Lecture notes on a computed minibinder for RNA pyrophosphohydrolase

The target was RNA pyrophosphohydrolase, in the form of this sequence, which may be one domain of it: MEKKRYRPNVAAIVLSSNYPKKVEFFIAARSDVPDSWQFPQGGIDKGESPKEALLRELKEEIGTDKIEIIAEFPEWVSYDFPKKIAKKMYPYDGQTQKYFLVKLKPEAKIDLDTKEPEFNDYKFVPYKDLFHYVTFFKRPVYKKVLEYFKKEGYF
The binder was a minibinder, and its starting sequence was: RSKDEILMDAAEALDLMQKFVLNEEDLSLEEAMQYISEFASMFRIIKDDPDKETFEEIAEKILEALEKLAKKLNDPKVKEAYENFKKEMEELQ

This is the structural model for those sequences.
């Protein structure tokens, strides 16, 4: 059986610059789907490390790469494409995501009016409110990753 | 946002349903209906895609997921949602 190839992605769990005194999570509303809030995410380009992709995607999506990496989720989180989608996404059979926990530096300025805007609104919310906003199908994976960071003592 | 991105969302949602939601001990009716709503929204966007083969594959997998959800909860609302989706698929053939 041939080894599956996964399209590599990064996802960023972004804490406000008041971390650790205040624990607030960045979420952004997708321009293309009403009431769909998520963490920033994007593909890793050929020749890019996950950390390089993280900085590039944050700059492209939320207008700033002024962050400090606090932690990484120790596993890549993957999903498989259905057969016809895998054909369209050749050579990839699925997608795999590396999650980073980061904090904005005090000088960071969020600007969603980027070259190709992906988001049209954003909020910083405490952990208890996060799953009120997050698009429903992403909640299981976000919960898994966030519970790991909570268990490890980051918030 | 391209239809390819919506198909990718559908693929992710189906995989997460299989891995996490269908194995969840305490899946509530409210949570189940939210998943049905999300799949219905994706279906409405992709059903007019000229790539009928990809659309049919996703629709079949959504139907399978909804059937499993209906069996897990044994609730009239979830069963009705499954039957409505199944009927909608049959009308497109």
């Amino acid at each position: 059986m041939e080894k599956k190839r996964y399209r590599p992605n990064v996802a960023a769990i972004v804490l406000s610059s008041n971390y650790p005194k205040k624990v607030e999570f960045f979420i952004a509303a997708r321009s293309d789907v009403p009431d769909s809030w998520q963490f920033p995410q994007g593909g890793i380009d050929k020749g890019e490390s996950p950390k390089e992709a993280l900085l590039r995607e944050l700059k492209e999506e939320i207008g700033t790469d002024k962050i400090e990496i606090i932690a990484e989720f120790p596993e890549w989180v993957s999903y498989d494409f259905p057969k016809k989608i895998a054909k369209k996404m050749y050579p990839y059979d699925g997608q795999t995501q590396k999650y980073f926990l980061v904090k904005l530096k005090p000088e960071a300025k969020i600007d969603l009016d980027t070259k190709e805007p992906e988001f049209n609104d954003y909020k910083f919310v405490p952990y208890k409110d996060l799953f009120h906003y997050v698009t429903f199908f992403k909640r299981p994976v976000y919960k898994k990753v966030l519970e790991y960071f909570k268990k490890e003592g980051y918030f | 946002r391209s239809k390819d991105e919506i198909l990718m969302d559908a693929a992710e949602a189906l995989d997460l349903m299989q891995k996490f939601v269908l194995n969840e001990e305490d899946l509530s009716l409210e949570e189940a209906m939210q998943y049905i709503s999300e799949f219905a929204s994706m279906f409405r966007i992709i059903k007019d895609d000229p790539d009928k083969e990809t659309f049919e594959e996703i629709a079949e997998k959504i139907l399978e997921a909804l059937e499993k959800l209906a069996k897990k909860l044994n609730d009239p609302k979830v069963k009705e949602a499954y039957e409505n989706f199944k009927k909608e698929m049959e009308e497109l053939q």
The structures were computed models, and whether a replacement raised, lowered or preserved binding was likewise judged by computation, not measured.

The first variant made one replacement in helix 1 of the binder, Glu12 to Arg. In the starting design, Glu12 packed against Tyr79 on a strand of the target and formed a salt bridge with the target's Lys138. Scored by computation, the variant came out as detrimental, so the starting design remained the working design. The model gave no trustworthy position for Arg12, but a likely reason is charge: arginine cannot pair with a lysine, and the two would tend to repel.

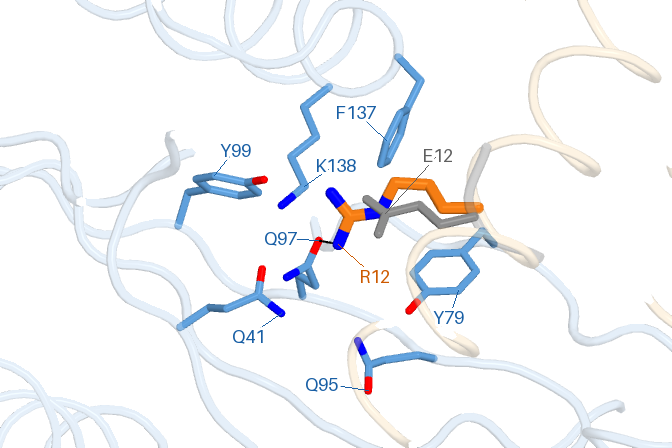
This close-up shows Glu12 to Arg, with the old side chain in gray, the new one in orange and the target's residues, including Tyr79, Phe137 and Lys138, in blue. Each close-up shows one of several predicted models, with close polar atoms joined by dashes; the discussion ignores those that don't recur across predictions.

The next variant carried Lys61 to Glu, in helix 3 of the binder. Lys61 lay against the target's Pro82, in a loop, and had no charged partner there. What happened to predicted binding with this replacement was that it stayed put, and the working design was kept as it was. Glu61 still rested on Pro82. Proline has no charge, which may be why reversing the charge of its neighbor mattered so little.

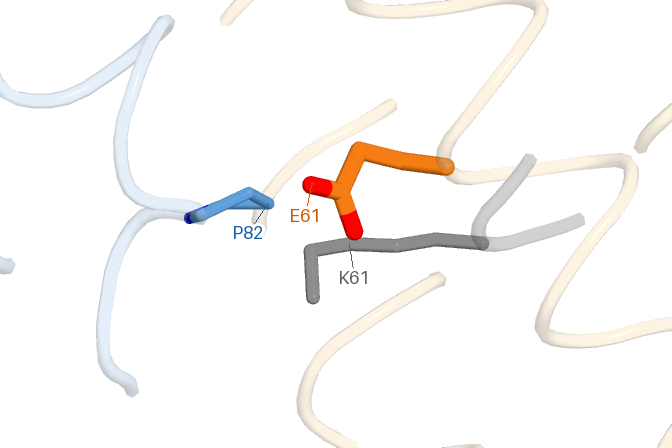
This close-up shows Lys61 to Glu beside the target's Pro82.

Leu7 to Ile came next, in helix 1. Leu7 packed on Ile85, a helix residue of the target. The replacement was expected to leave affinity for the target intact, and Leu7 stayed in the working design. Ile7 packed on the same Ile85. The two side chains are similar in size and equally greasy, so an even result is plausible.

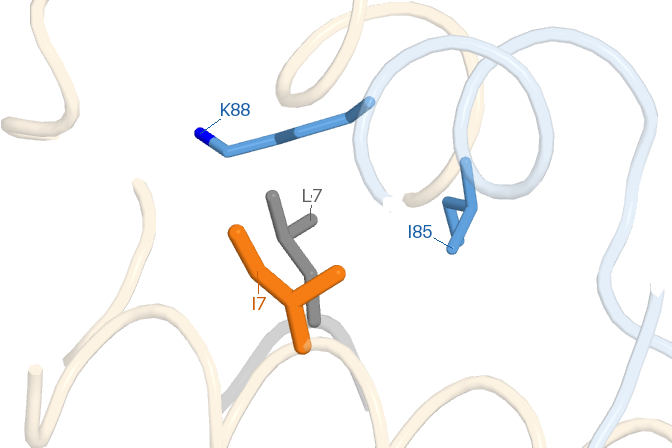
This close-up shows Leu7 to Ile with the target's Ile85 and Lys88.

Two replacements were then made together: Asp15 to Thr in helix 1 and Glu53 to Arg in helix 3. Asp15 packed on the target's Tyr79 but sat close to Asp80, a residue of like charge. Glu53 packed on the target's Lys84 and formed a salt bridge with it. The computed verdict on the pair was detrimental, and neither was carried forward. No reliable position was available for either new side chain. Putting arginine where a glutamate had paired with lysine may have hurt, but the variant could not separate the two changes.

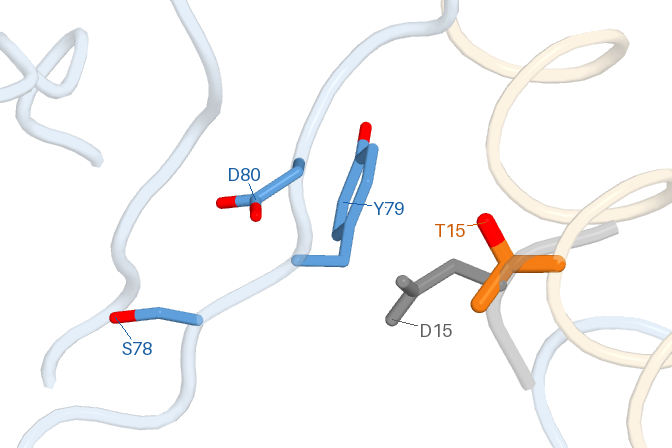
This close-up shows Asp15 to Thr near the target's Ser78, Tyr79 and Asp80.

Asp4 to Glu, near the start of helix 1, kept the charge and lengthened the side chain. Asp4 had formed a salt bridge with Lys88 on a target helix. With the replacement, predicted binding again stayed where it was, and the working design kept Asp4. In the model, Glu4 paired with the target's Arg7 instead and packed on Met89. One basic partner was exchanged for another, which may account for the balance.

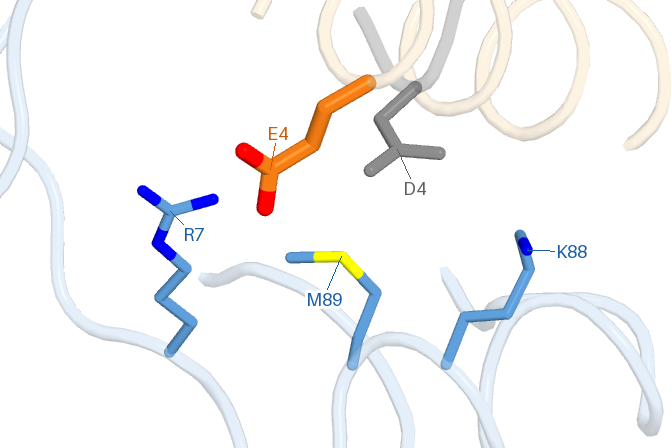
This close-up shows Asp4 to Glu with the target's Arg7, Lys88 and Met89.

Another double variant combined Arg1 to Asn, in the loop before helix 1, with Ala11 to Val, within that helix. Arg1 made only slight contact with the target's Asp32, while Ala11 packed closely on Phe81 and Pro82 in a target loop. Together the replacements were expected to lower affinity for the target, and the working design did not change. Neither new side chain was placed with confidence. The extra bulk of valine at a close-packed site is one possible cause, though the loss of Arg1 could not be ruled out.

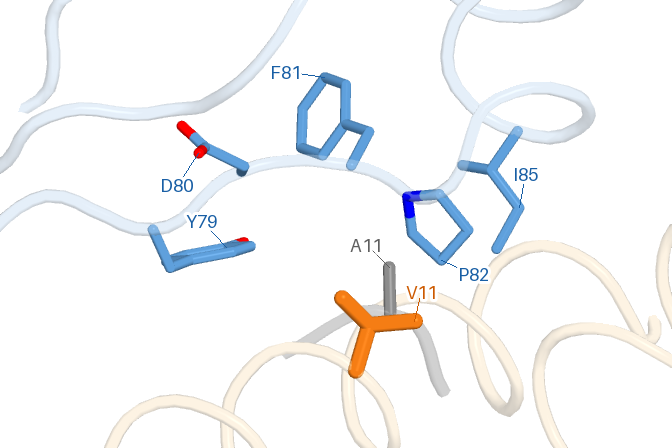
This close-up shows Ala11 to Val with the target's Tyr79, Phe81 and Pro82 among its neighbors.

Asp9 to Gln and Ala13 to Val were also tried together, both in helix 1. Asp9 formed a salt bridge with the target's Arg30 and packed on Phe137; Ala13 packed on Phe137 as well. The pair was scored as inconsequential for predicted binding, and both original residues were retained. Gln9 held Arg30 through a hydrogen bond in place of the salt bridge, and both new side chains still packed on Phe137. Keeping the same partners probably explains the even score, although opposing effects could also have cancelled.

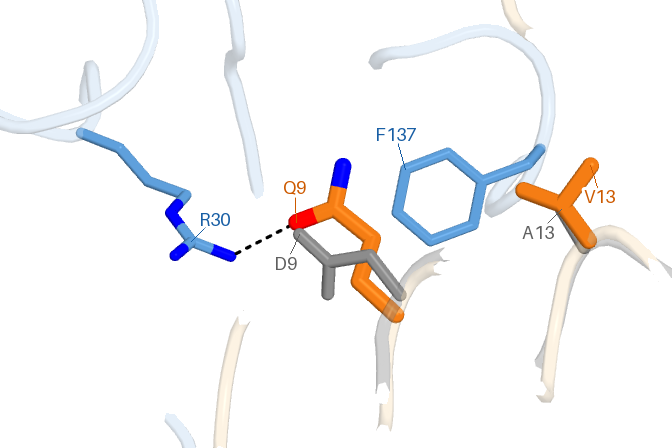
This close-up shows Asp9 to Gln and Ala13 to Val with the target's Arg30 and Phe137.

Asp15 was changed again, this time to His, alongside Glu57 to Thr in helix 3. Asp15 touched Tyr79 and lay near Asp80, as before. Glu57 packed on the target's Pro82, Lys83 and Lys84, and its side chain hydrogen-bonded to the backbone of both lysines. What happened to predicted binding was that it went down, so both replacements were dropped. The new side chains had no dependable positions. Threonine is shorter than glutamate and uncharged, so it may have given up much of that contact, but the share owed to His15 stayed unknown.

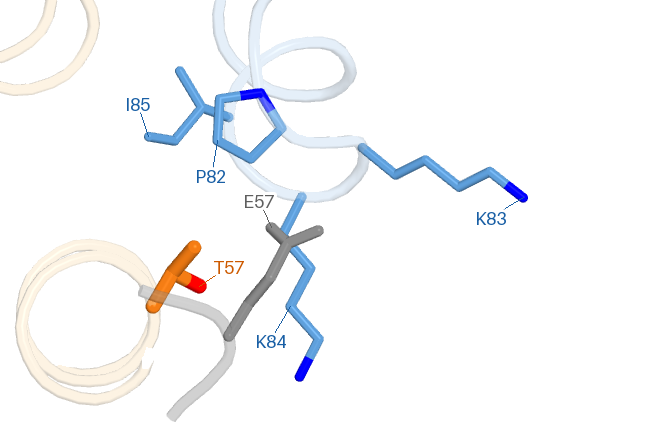
This close-up shows Glu57 to Thr with the target's Pro82, Lys83, Lys84 and Ile85.

Glu5 to Arg reversed a charge in helix 1. Glu5 had sat close to the target's Asp32, acid facing acid. The replacement was expected to raise affinity for the target, and Arg5 entered the working design. It formed a salt bridge with the target's Glu118 and packed on Arg30, although that placed two like charges near each other. The likely gain was the swap of an acid-acid clash for a salt bridge, which seems to have outweighed the nearness of Arg30.

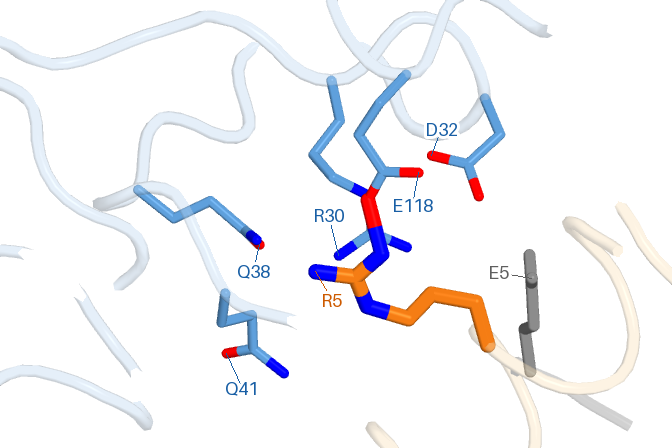
This close-up shows Glu5 to Arg with the target's Arg30, Asp32 and Glu118.

With Arg5 in place, position 12 was revisited with Glu12 to Lys. Glu12 now packed on the target's Tyr79 and Phe137 and kept its salt bridge with Lys138. The variant was scored as detrimental to predicted binding, and Glu12 stayed. Lys12 still packed on Tyr79 and gained a hydrogen bond to the target's Gln97, but the salt bridge was gone. As with arginine, a basic side chain near Lys138 probably cost more than its new contacts returned.

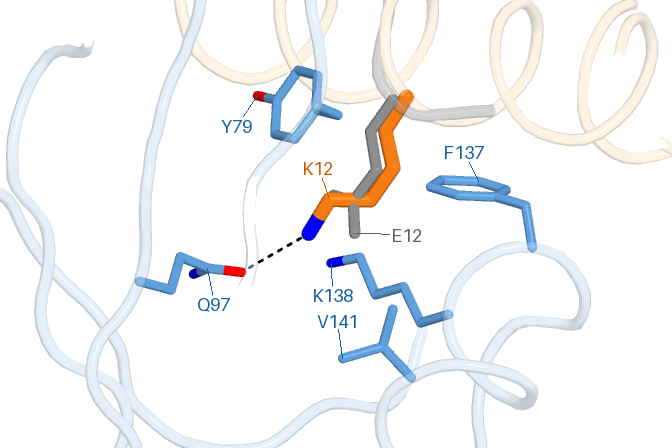
This close-up shows Glu12 to Lys with the target's Tyr79, Gln97, Phe137 and Lys138.

Gln34 to Gly moved attention to helix 2, where Gln34 packed on the target's Phe136. Predicted binding went up with this replacement, and Gly34 joined Arg5 in the working design. Gly34 hardly met Phe136, and the neighboring Glu31 lost its packing there too, while Glu38 gained a hydrogen bond to the target's Thr135. These contacts do not clearly explain the improvement, particularly since glycine tends to loosen helices.

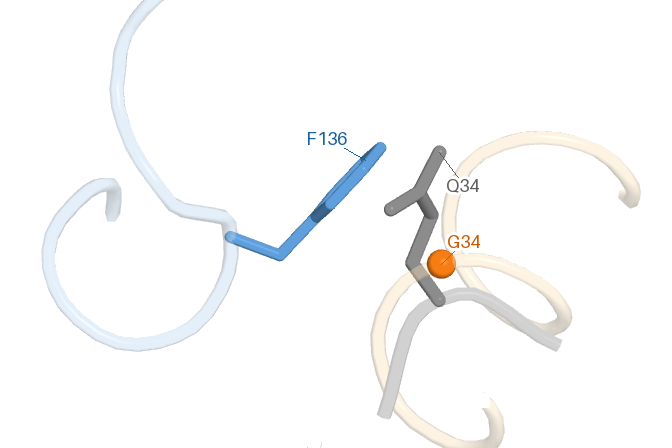
This close-up shows Gln34 to Gly beside the target's Phe136.

Tyr35 to Lys altered the neighboring position. Tyr35 packed on both Phe136 and Phe137 of the target, and its side chain hydrogen-bonded to the backbone of Phe136. The replacement was expected to lower affinity for the target by a wide margin, and Tyr35 was kept. Lys35 packed on Phe136 alone and lost the hydrogen bond. A flexible charged chain is probably a poor substitute for an aromatic ring between two phenylalanines.

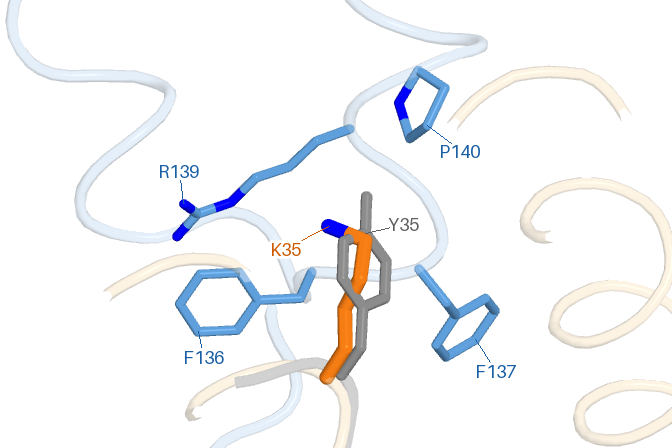
This close-up shows Tyr35 to Lys with the target's Phe136 and Phe137.

The next variant paired Glu38 to Asp, in helix 2, with Phe55 to Ile, in helix 3. Glu38 hydrogen-bonded to the target's Thr135 and to the backbone of Phe136 and Phe137, and packed on Thr135 and Phe136. Phe55 had no steady contact with the target. The pair was scored as beneficial to predicted binding, and both replacements were carried forward. Asp38 kept all those hydrogen bonds with a shorter side chain, and Ile55 still made no steady contact. The contacts do not show which replacement helped.

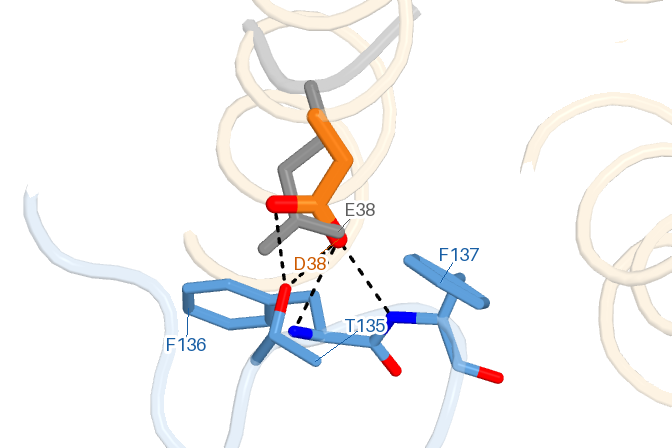
This close-up shows Glu38 to Asp with the target's Thr135, Phe136 and Phe137.

Leu16 to Ile, in helix 1, was then combined with Asp38 to Glu, which restored the earlier residue. Leu16 packed on the target's Val141, while Asp38 held the hydrogen bonds just described. Predicted binding stayed put, and Leu16 and Asp38 remained in the working design. Ile16 packed on Phe137 and Pro140 instead, and Glu38 lost its hydrogen bond to Thr135 but packed on that residue. One greasy contact replaced another, which may help explain the even result, though the two effects were not separated.

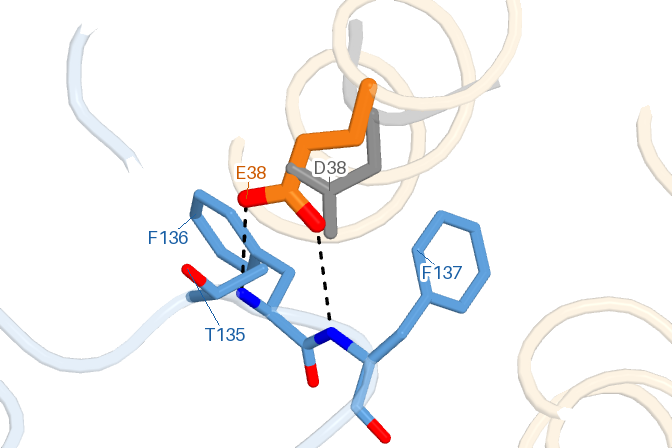
This close-up shows Asp38 to Glu with the target's Thr135, Phe136 and Phe137.

Leu16 to Asn tested a polar side chain at the same position, where Leu16 still packed on Val141. The replacement was expected to raise affinity for the target, and Asn16 entered the working design. It gave up Val141 but hydrogen-bonded to the backbone of the target's Phe137. That polar contact, which neither leucine nor isoleucine can make through its side chain, is the likely reason. Glu31 also gained a salt bridge with the target's Lys143.

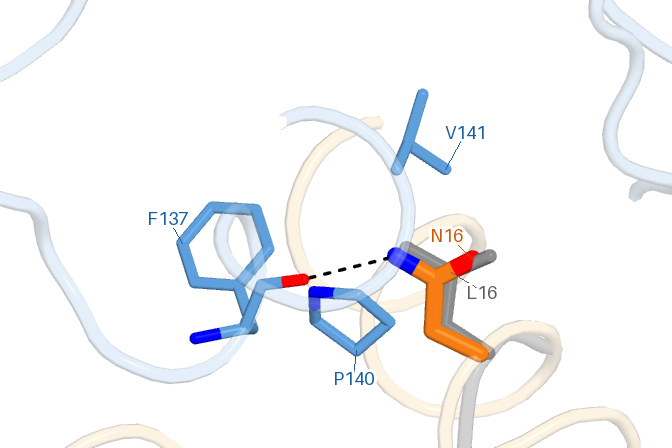
This close-up shows Leu16 to Asn with the target's Phe137, Pro140 and Val141.

Ala11 to Tyr returned to the site where valine had been tried. Ala11 packed on the target's Tyr79, Phe81 and Pro82. The variant was scored as strongly detrimental to predicted binding, and Ala11 stayed. Tyr11 still packed on Phe81 and Pro82, and touched Asp80, but no longer packed on Tyr79. The likely problem was size, since a large ring had to fit where a small methyl group had been.

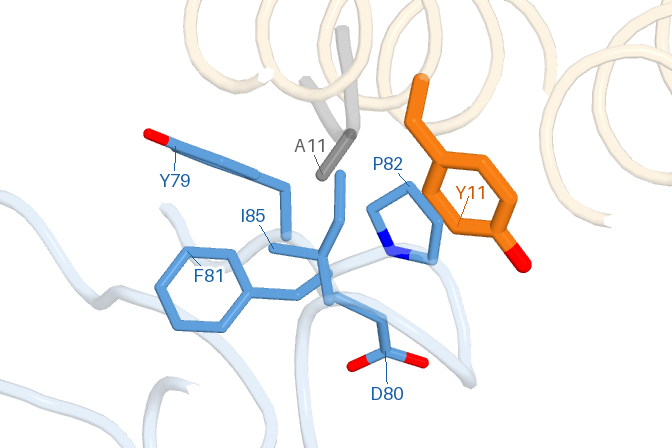
This close-up shows Ala11 to Tyr with the target's Tyr79, Asp80, Phe81 and Pro82.

The best design overall was therefore the one that carried Glu5 to Arg, Leu16 to Asn, Gln34 to Gly, Glu38 to Asp and Phe55 to Ile. It was predicted to bind far better than the starting design. Its sequence was: RSKDRILMDAAEALDNMQKFVLNEEDLSLEEAMGYISDFASMFRIIKDDPDKETIEEIAEKILEALEKLAKKLNDPKVKEAYENFKKEMEELQ

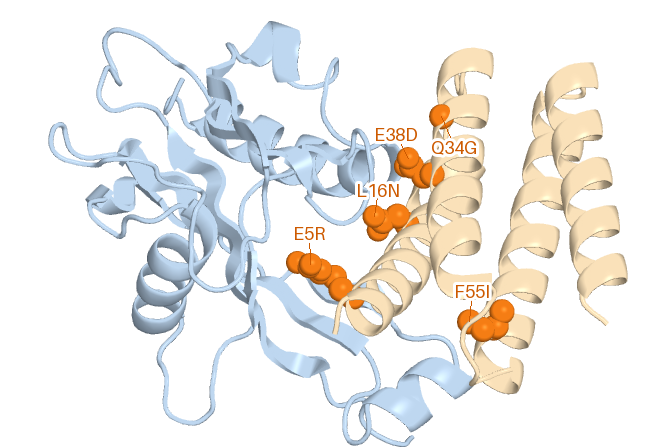
The whole final complex is shown with the target in pale blue, the binder in pale orange and the side chains that differ from the start as orange spheres.

Taken together, the predictions favored a binder that matched this target's charges and left room for its bulky residues. In helix 1, position 12 called for an acid facing Lys138, and both basic replacements scored worse. Position 5 favored arginine, within reach of Glu118. Position 11 favored a small side chain against Tyr79, Phe81 and Pro82: tyrosine was costly, and valine also scored worse, though in company with another change. Position 16 favored asparagine, which could hydrogen-bond to the backbone of Phe137.

In helix 2, position 35 needed an aromatic ring against Phe136 and Phe137. Glycine was favored at position 34 for reasons the contacts left unclear. An acid at position 38 suited Thr135 and the nearby backbone, but whether aspartate surpassed glutamate was never isolated. In helix 3, Glu53 and Glu57 matched Lys84 and the Lys83-Lys84 backbone, and replacing either one, always together with Asp15, scored worse.

Some positions were forgiving. Either acid served at position 4, leucine or isoleucine at position 7, and lysine or glutamate at position 61. The things to avoid, on these predictions, were a basic side chain facing Lys138, bulk at position 11 and the loss of the ring at position 35.